Designing a minibinder against adenine phosphoribosyltransferase

This site on adenine phosphoribosyltransferase posed a problem of mixed chemistry. A binder had to meet a strand edge offering backbone hydrogen bonds, a loop bearing aromatic and aliphatic side chains, and nearby charges of both signs. All binding outcomes here were predictions, drawn from computed structures of the complex rather than from measurement.

Target sequence: MNQSEPGQTRRSVPVDQLINSLCATVPDYPKPGIIFKDLTPVFANGAALRAVVDALVEPFKGQFDAVAGVEARGFLLAAAAAYATDTGVITVRKAGKLPRKVISEDYALEYGTATLELHTADLPAGSRVLILDDVLATGGTLGAAARLFERCGVHVAGVGVVMELGELRGRSALTGHRVRSLLRL

Starting minibinder, 67 residues: QIESVIPKNQPEEIPDGPGPLEAFIRFKDGGAIAYEAEVDSSRLTPREMIARVLDLAAAEYERRKRR

Modelled complex:
Amino acid sequence: MNQSEPGQTRRSVPVDQLINSLCATVPDYPKPGIIFKDLTPVFANGAALRAVVDALVEPFKGQFDAVAGVEARGFLLAAAAAYATDTGVITVRKAGKLPRKVISEDYALEYGTATLELHTADLPAGSRVLILDDVLATGGTLGAAARLFERCGVHVAGVGVVMELGELRGRSALTGHRVRSLLRL
Amino acid sequence: QIESVIPKNQPEEIPDGPGPLEAFIRFKDGGAIAYEAEVDSSRLTPREMIARVLDLAAAEYERRKRR
């Protein structure tokens, strides 16, 4: 991976440029005049996945005890990040797929129309978590995940996303949290 | 007038039958919407599933603009 500037030693491509170059961009799909964009090739490329994960965790190194991933592609990022940092993975998923009496009943009652569930037995109060997902859009899901951890006595060190859709103003749902996004559209 | 779509989950991840497909839709007027709709993967191709979400999202976006 190389930078374009002459006279410099060749280095890795900036991560936002790497993400842009690998995103599938399909014109006229599903209909004429529409551009379909897909992050899947970024995850399918091992060097890109490593670069993305490294960039997501860098600002938070030493500040978390576990990495939480939001269903579904956030799980992939969190597993890779936890492996890279010798920490553990916590999955945050939407309730209602399978009953989780001990956990999901409490979460459904406390988090409004968006219902998330979390296994808190393996992350004690006073722990610190980094929350990862692929896209920050409205911030509803990520905001709910952060509130869930905080209500369980877990400190949220930050939120990391690969892509941020600025038009949807998701940072407003994450007021008071550190937000790292690698590519802002 | 839709400019672009970014899927949150892939049509191929929906089990055989109905399931949710969520996408983020950007419009040419600078607006955007996050939209989720139930689509039936046993009846629709991946292209048709996305098109259905887009049709419903555009209708909802226009509804919101009328205020």
């Amino acid at each position: 991976m190389n930078q374009s500037e002459p006279g410099q030693t060749r280095r890795s491509v900036p991560v936002d440029q790497l993400i842009n170059s690998l995103c599938a961009t399909v014109p006229d799909y599903p209909k004429p005049g529409i551009i379909f964009k897909d992050l899947t090739p970024v995850f399918a490329n091992g060097a890109a996945l490593r670069a993305v994960v490294d960039a997501l965790v860098e600002p938070f190194k030493g500040q978390f005890d576990a990495v939480a991933g939001v269903e579904a592609r956030g799980f992939l990022l969190a597993a890779a990040a936890a492996y890279a940092t010798d920490t553990g993975v916590i999955t945050v998923r939407k309730a209602g797929k399978l009953p989780r009496k001990v956990i999901s009943e409490d979460y459904a009652l406390e988090y409004g129309t968006a219902t998330l569930e979390l296994h808190t037995a393996d992350l004690p109060a006073g722990s610190r978590v980094l929350i990862l997902d692929d896209v920050l859009a409205t911030g509803g899901t990520l905001g709910a995940a952060a509130r869930l951890f905080e209500r369980c006595g877990v400190h949220v060190a930050g939120v990391g996303v690969v892509m941020e859709l600025g038009e949807l103003r998701g940072r407003s749902a994450l007021t008071g949290h550190r937000v790292r996004s690698l590519l802002r559209l | 007038q839709i400019e672009s779509v970014i899927p949150k989950n892939q049509p191929e991840e929906i089990p055989d039958g109905p399931g949710p497909l969520e996408a983020f839709i950007r419009f040419k007027d600078g607006g955007a919407i996050a939209y989720e709709a139930e689509v039936d993967s046993s009846r629709l191709t991946p292209r048709e599933m996305i098109a259905r979400v887009l049709d419903l999202a555009a209708a909802e976006y226009e509804r919101r603009k009328r205020r």

The binder's first strand paired with target Ile35 and Lys37, and its helix lay against the target loop around Tyr29 and Pro30. Each step made one edit to the template, meaning the best design so far, which was initially the starting sequence.

The first step, D55Q, left computed binding about the same. Asp55 in the binder's helix had formed a salt bridge with target Lys31, whereas glutamine found no steady partner. The ion pair apparently contributed little, and the template was unchanged.

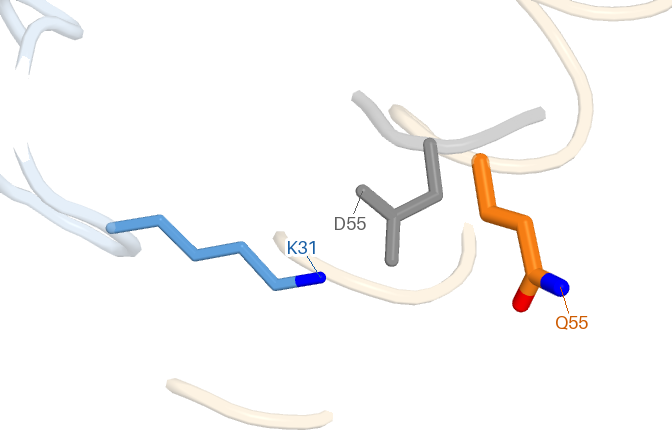
D55Q is shown with target Lys31, with the old side chain gray, the new one orange and target residues blue, as in the other close-ups. Throughout, dashed lines are the polar contacts of just the one model drawn; the text counts only contacts that most of the models share.

With V5D, computed binding went down sharply, and the variant could not be placed on the target with confidence. Val5, in the binder's first strand, had made backbone hydrogen bonds to target Ile35 and Lys37 while resting against Phe36. Aspartate is costly to bury and favors strands poorly, so it probably disrupted both roles.

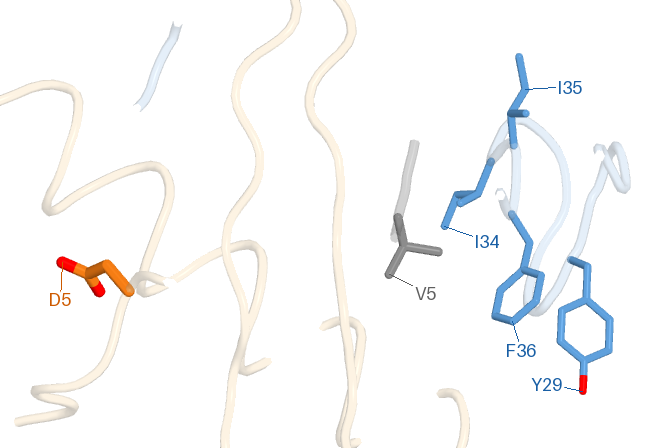
V5D is laid onto the earlier design's pose beside target Tyr29, Ile34, Ile35 and Phe36.

E22K was predicted to bind about as tightly as the template and was not kept. On the binder's second strand, Glu22 had paired with target Lys94, while lysine only grazed Thr141. New contacts elsewhere, including those of binder Ile33 and Arg64 with target Glu110, may have offset the lost salt bridge.

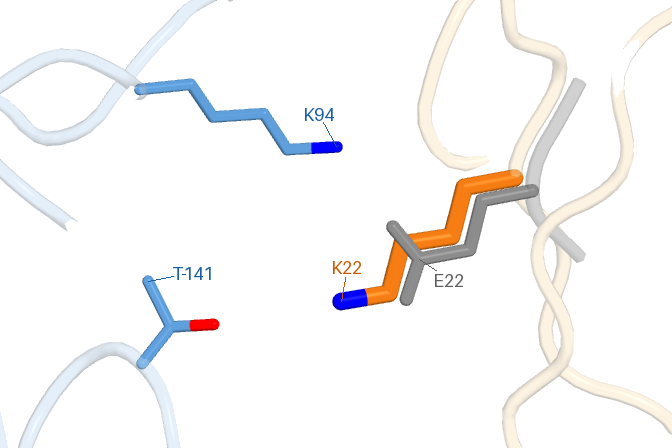
E22K is shown with target Lys94 and Thr141.

Q10F was predicted to bind more tightly and became the template. Gln10, in the loop after the binder's first strand, had hydrogen-bonded to target Asp38. Phenylalanine instead lay against Phe36, Asp38 and Arg73. A broad ring covering these side chains seemed to be worth more than one polar bond.

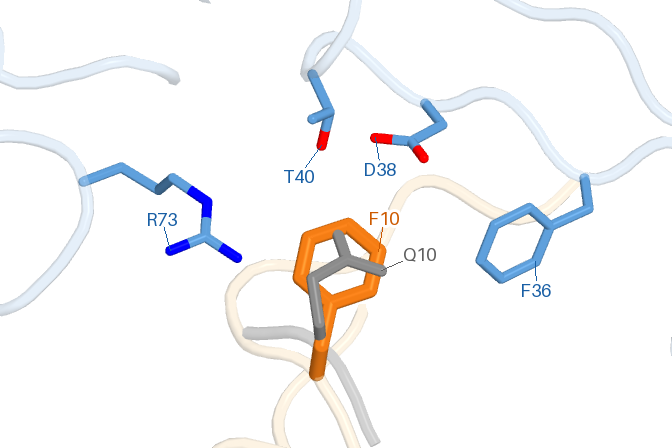
Q10F is shown with target Phe36, Asp38, Thr40 and Arg73.

Computed binding went down with E22N, which was discarded. Asparagine gave up the salt bridge to target Lys94 and made no lasting contact. Since lysine had lost the same bridge without harm, charge pairing alone was an insufficient explanation. Asparagine's shorter reach or weaker preference for strands may have mattered.

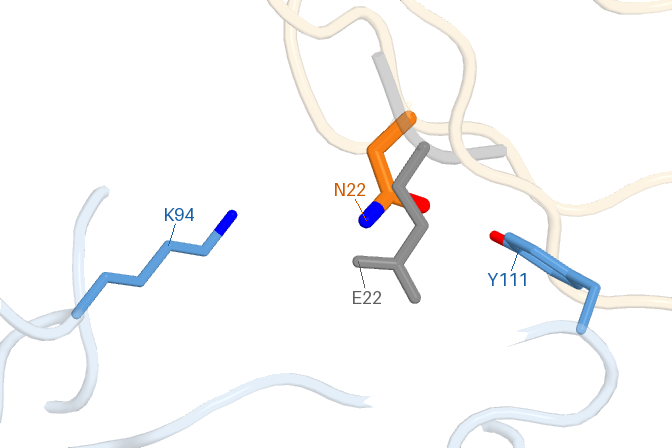
E22N is shown with target Lys94 and Tyr111.

R67Q made no appreciable difference to computed binding, and the template stood. Neither arginine nor glutamine at the binder's C-terminus held a steady contact with the target.

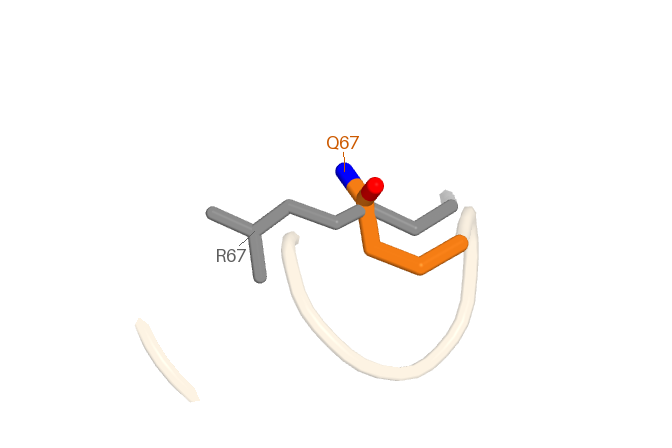
R67Q is shown with no target residue close enough to be drawn.

The E13K variant was predicted to bind far more weakly and was dropped. In the template, binder loop residue Glu13 formed a salt bridge with target Arg73. Lysine made no steady contact, and binder Phe10 also lost its packing against Asp38 and Arg73. The glutamate had plausibly held the arginine and loop in position for the ring, which a positive charge could not do.

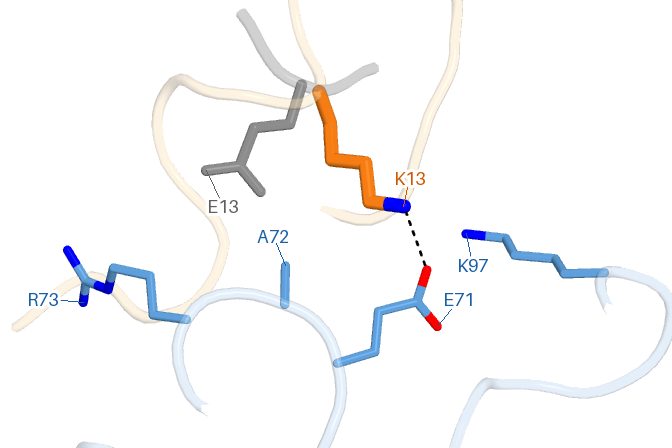
E13K is shown with target Glu71, Ala72, Arg73 and Lys97.

R47Y brought a large fall in computed binding and was not adopted. Arg47 in the binder's helix had packed against target Tyr29 and Pro30 and hydrogen-bonded to the Pro30 backbone. Tyrosine did the same, so the contacts did not explain the fall.

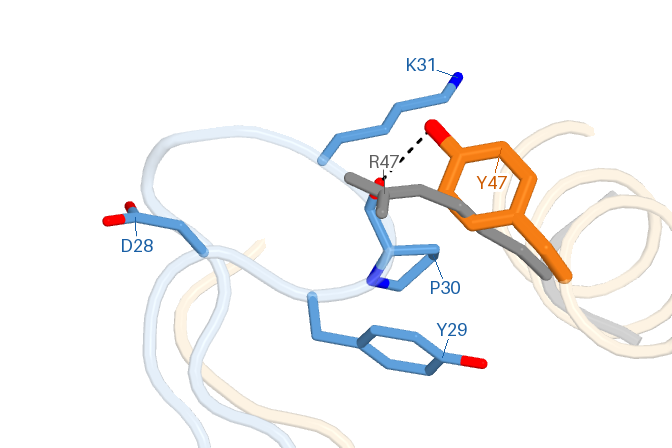
R47Y is shown with target Asp28, Tyr29, Pro30 and Lys31.

After I2T, computed binding went down, so isoleucine stayed. Both side chains, near the binder's N-terminus, touched target Ile34. Threonine is smaller and carries a hydroxyl, which probably made it a poorer partner for that hydrocarbon surface.

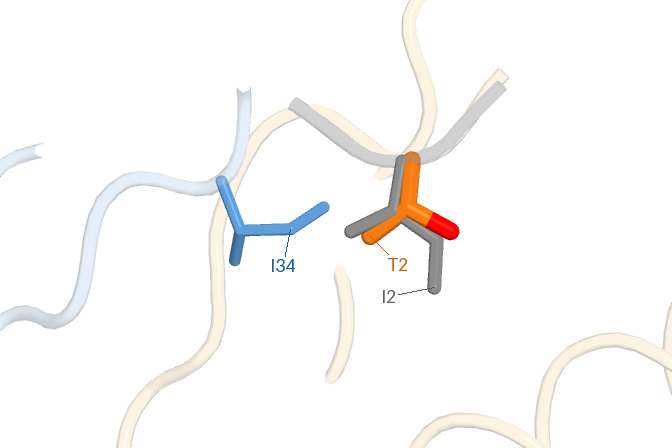
I2T is shown with target Ile34.

R47L was predicted to bind more weakly and was set aside. Leucine preserved the packing against target Tyr29 and Pro30 but lost the backbone hydrogen bond. Tyrosine had kept that bond and fared worse, so arginine's advantage may have lain in its combination of flexibility, reach and charge near target Asp28.

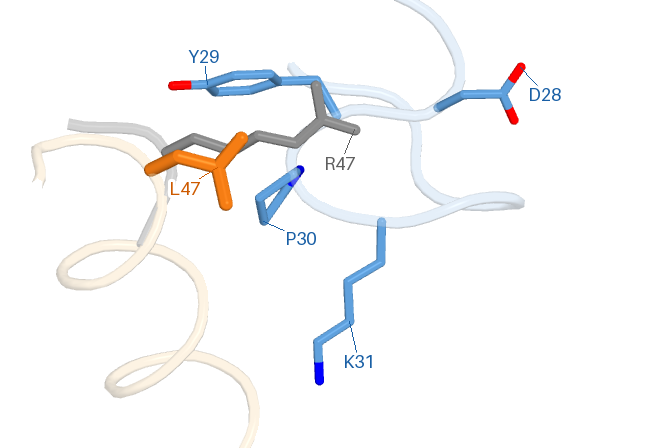
R47L is shown with target Asp28, Tyr29, Pro30 and Lys31.

Computed binding went up with I50Y, which joined Q10F in the template. Like isoleucine, tyrosine at this binder helix position touched target Tyr29, Pro30 and Phe36, but its larger ring probably filled the space among them better. Binder Arg47 also gained hydrogen bonds to Asp28 and Tyr29, although binder Phe10 lost contact with Phe36.

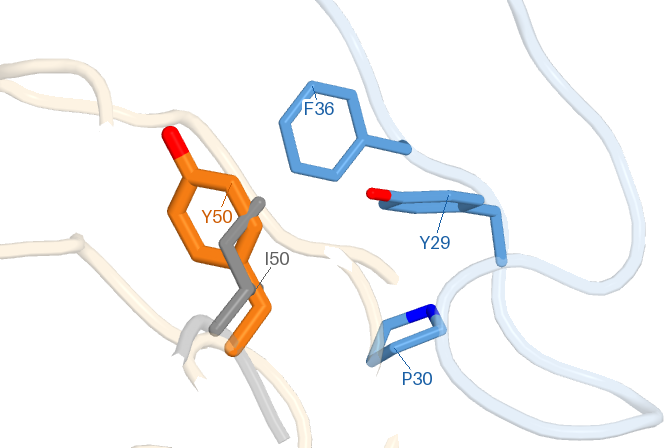
I50Y is shown with target Tyr29, Pro30 and Phe36.

P7V was predicted to bind much more weakly and was not retained. Pro7, in the binder's first strand, had rested on target Phe36. Valine kept that contact, touched Asp38 and added hydrogen bonds to Lys37 and Arg73 through its backbone, while binder Arg47 lost its bond to Asp28. These mostly added contacts did not explain the outcome; proline's restraint on the backbone may have been the greater asset.

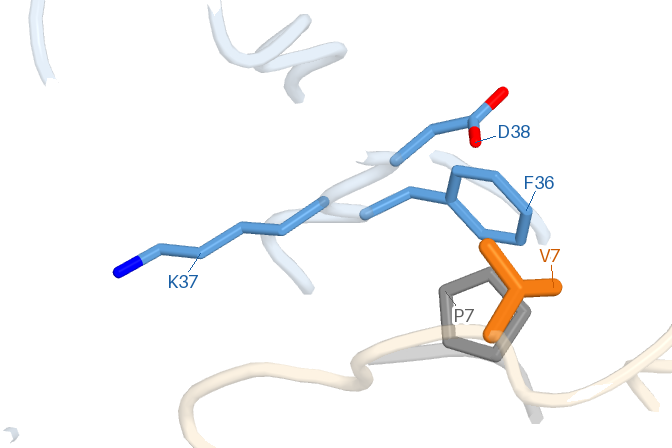
P7V is shown with target Phe36, Lys37 and Asp38.

Computed binding held roughly steady with E3R, leaving the template as it was. Both residues joined the binder's first strand to target Ile35 through backbone hydrogen bonding, which apparently tolerated either side-chain charge.

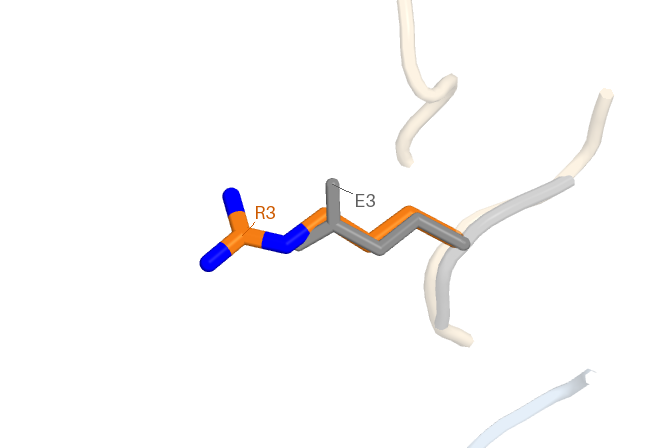
E3R is shown with no target residue close enough to be drawn.

I2V was predicted to bind about equally well and was not carried forward. Valine still packed against target Ile34. Because valine and threonine are similar in size, the comparison suggested that polarity, more than lost bulk, had hurt I2T.

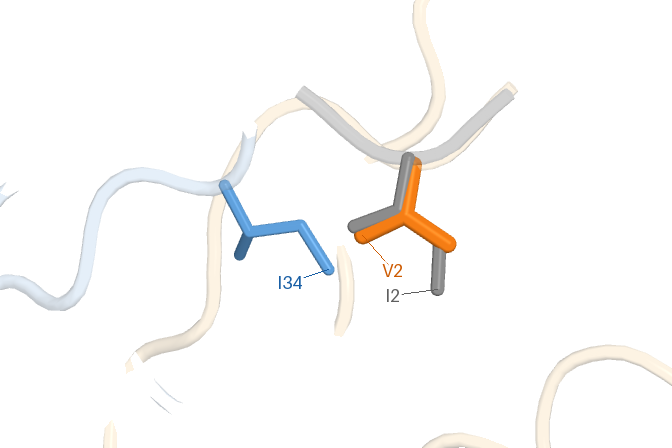
I2V is shown with target Ile34.

With E36Q, computed binding was essentially unchanged, so glutamate remained. On the binder's third strand, Glu36 had initially formed a salt bridge with target Lys94, but in this template it only brushed Lys94 and Tyr111. Glutamine lay against Leu109 instead, apparently an even exchange.

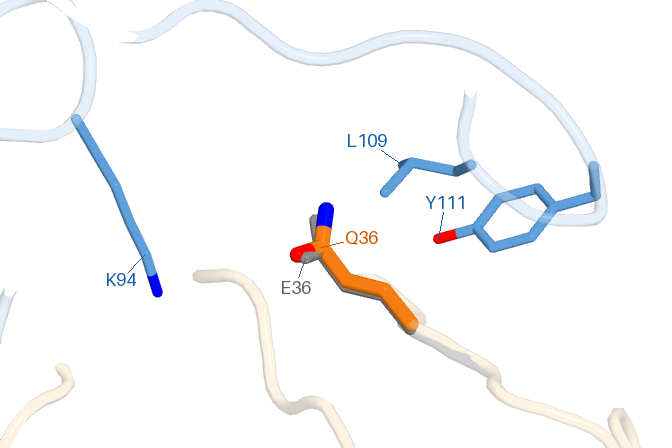
E36Q is shown with target Lys94, Leu109 and Tyr111.

P7D sent computed binding down steeply, and proline was kept. Aspartate still touched target Phe36 and gained the same hydrogen bonds as valine, but it placed a negative charge near Asp38, with which binder Phe10 lost contact. Repulsion may have contributed, though the large loss with neutral valine pointed to removal of the proline as the shared cause.

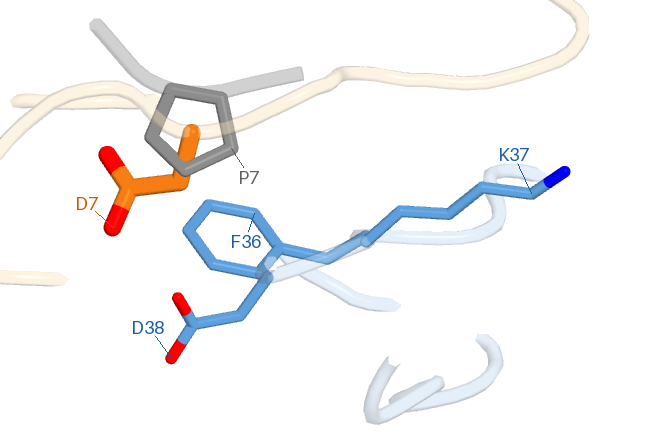
P7D is shown with target Phe36, Lys37 and Asp38.

D55E barely altered computed binding and was not adopted. Glutamate kept the negative charge on the binder's helix but did not hold the salt bridge to target Lys31. As with glutamine, the loss seemed to cost little.

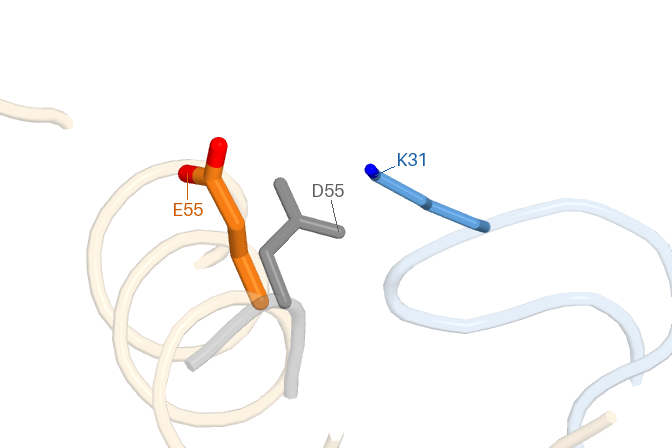
D55E is shown with target Lys31.

The best design overall was Q10F+I50Y, which was predicted to bind far more tightly than the starting design, with a confidently modeled interface.

Final sequence: QIESVIPKNFPEEIPDGPGPLEAFIRFKDGGAIAYEAEVDSSRLTPREMYARVLDLAAAEYERRKRR

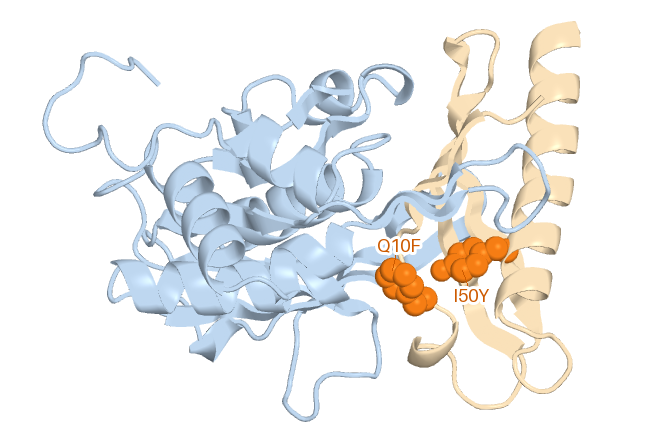
The final complex is shown with the target pale blue, the binder pale orange and the side chains that differ from the start as orange spheres.

For this target, the predictions favored a paired strand flanked by nonpolar and aromatic packing. Along target Ile34 to Lys37, that meant isoleucine or valine at binder position 2, valine at 5 and proline at 7. They favored phenylalanine at 10 against target Asp38 and Arg73, supported by glutamate at 13. In the binder's helix, they favored arginine at 47 along the target's Asp28 to Pro30 loop, and tyrosine at 50 among target Tyr29, Pro30 and Phe36. Binder Lys8, paired with target Asp133 and Asp134, and binder Phe24, against target Val135, Ala137 and Leu165, also belonged to the modeled interface but were never varied.

Binder positions 3, 36, 55 and 67 tolerated the edits tried, and position 22 accepted lysine but not asparagine. The predictions argued against threonine at 2, aspartate at 5, valine or aspartate at 7, a positive charge at 13, and tyrosine or leucine at 47.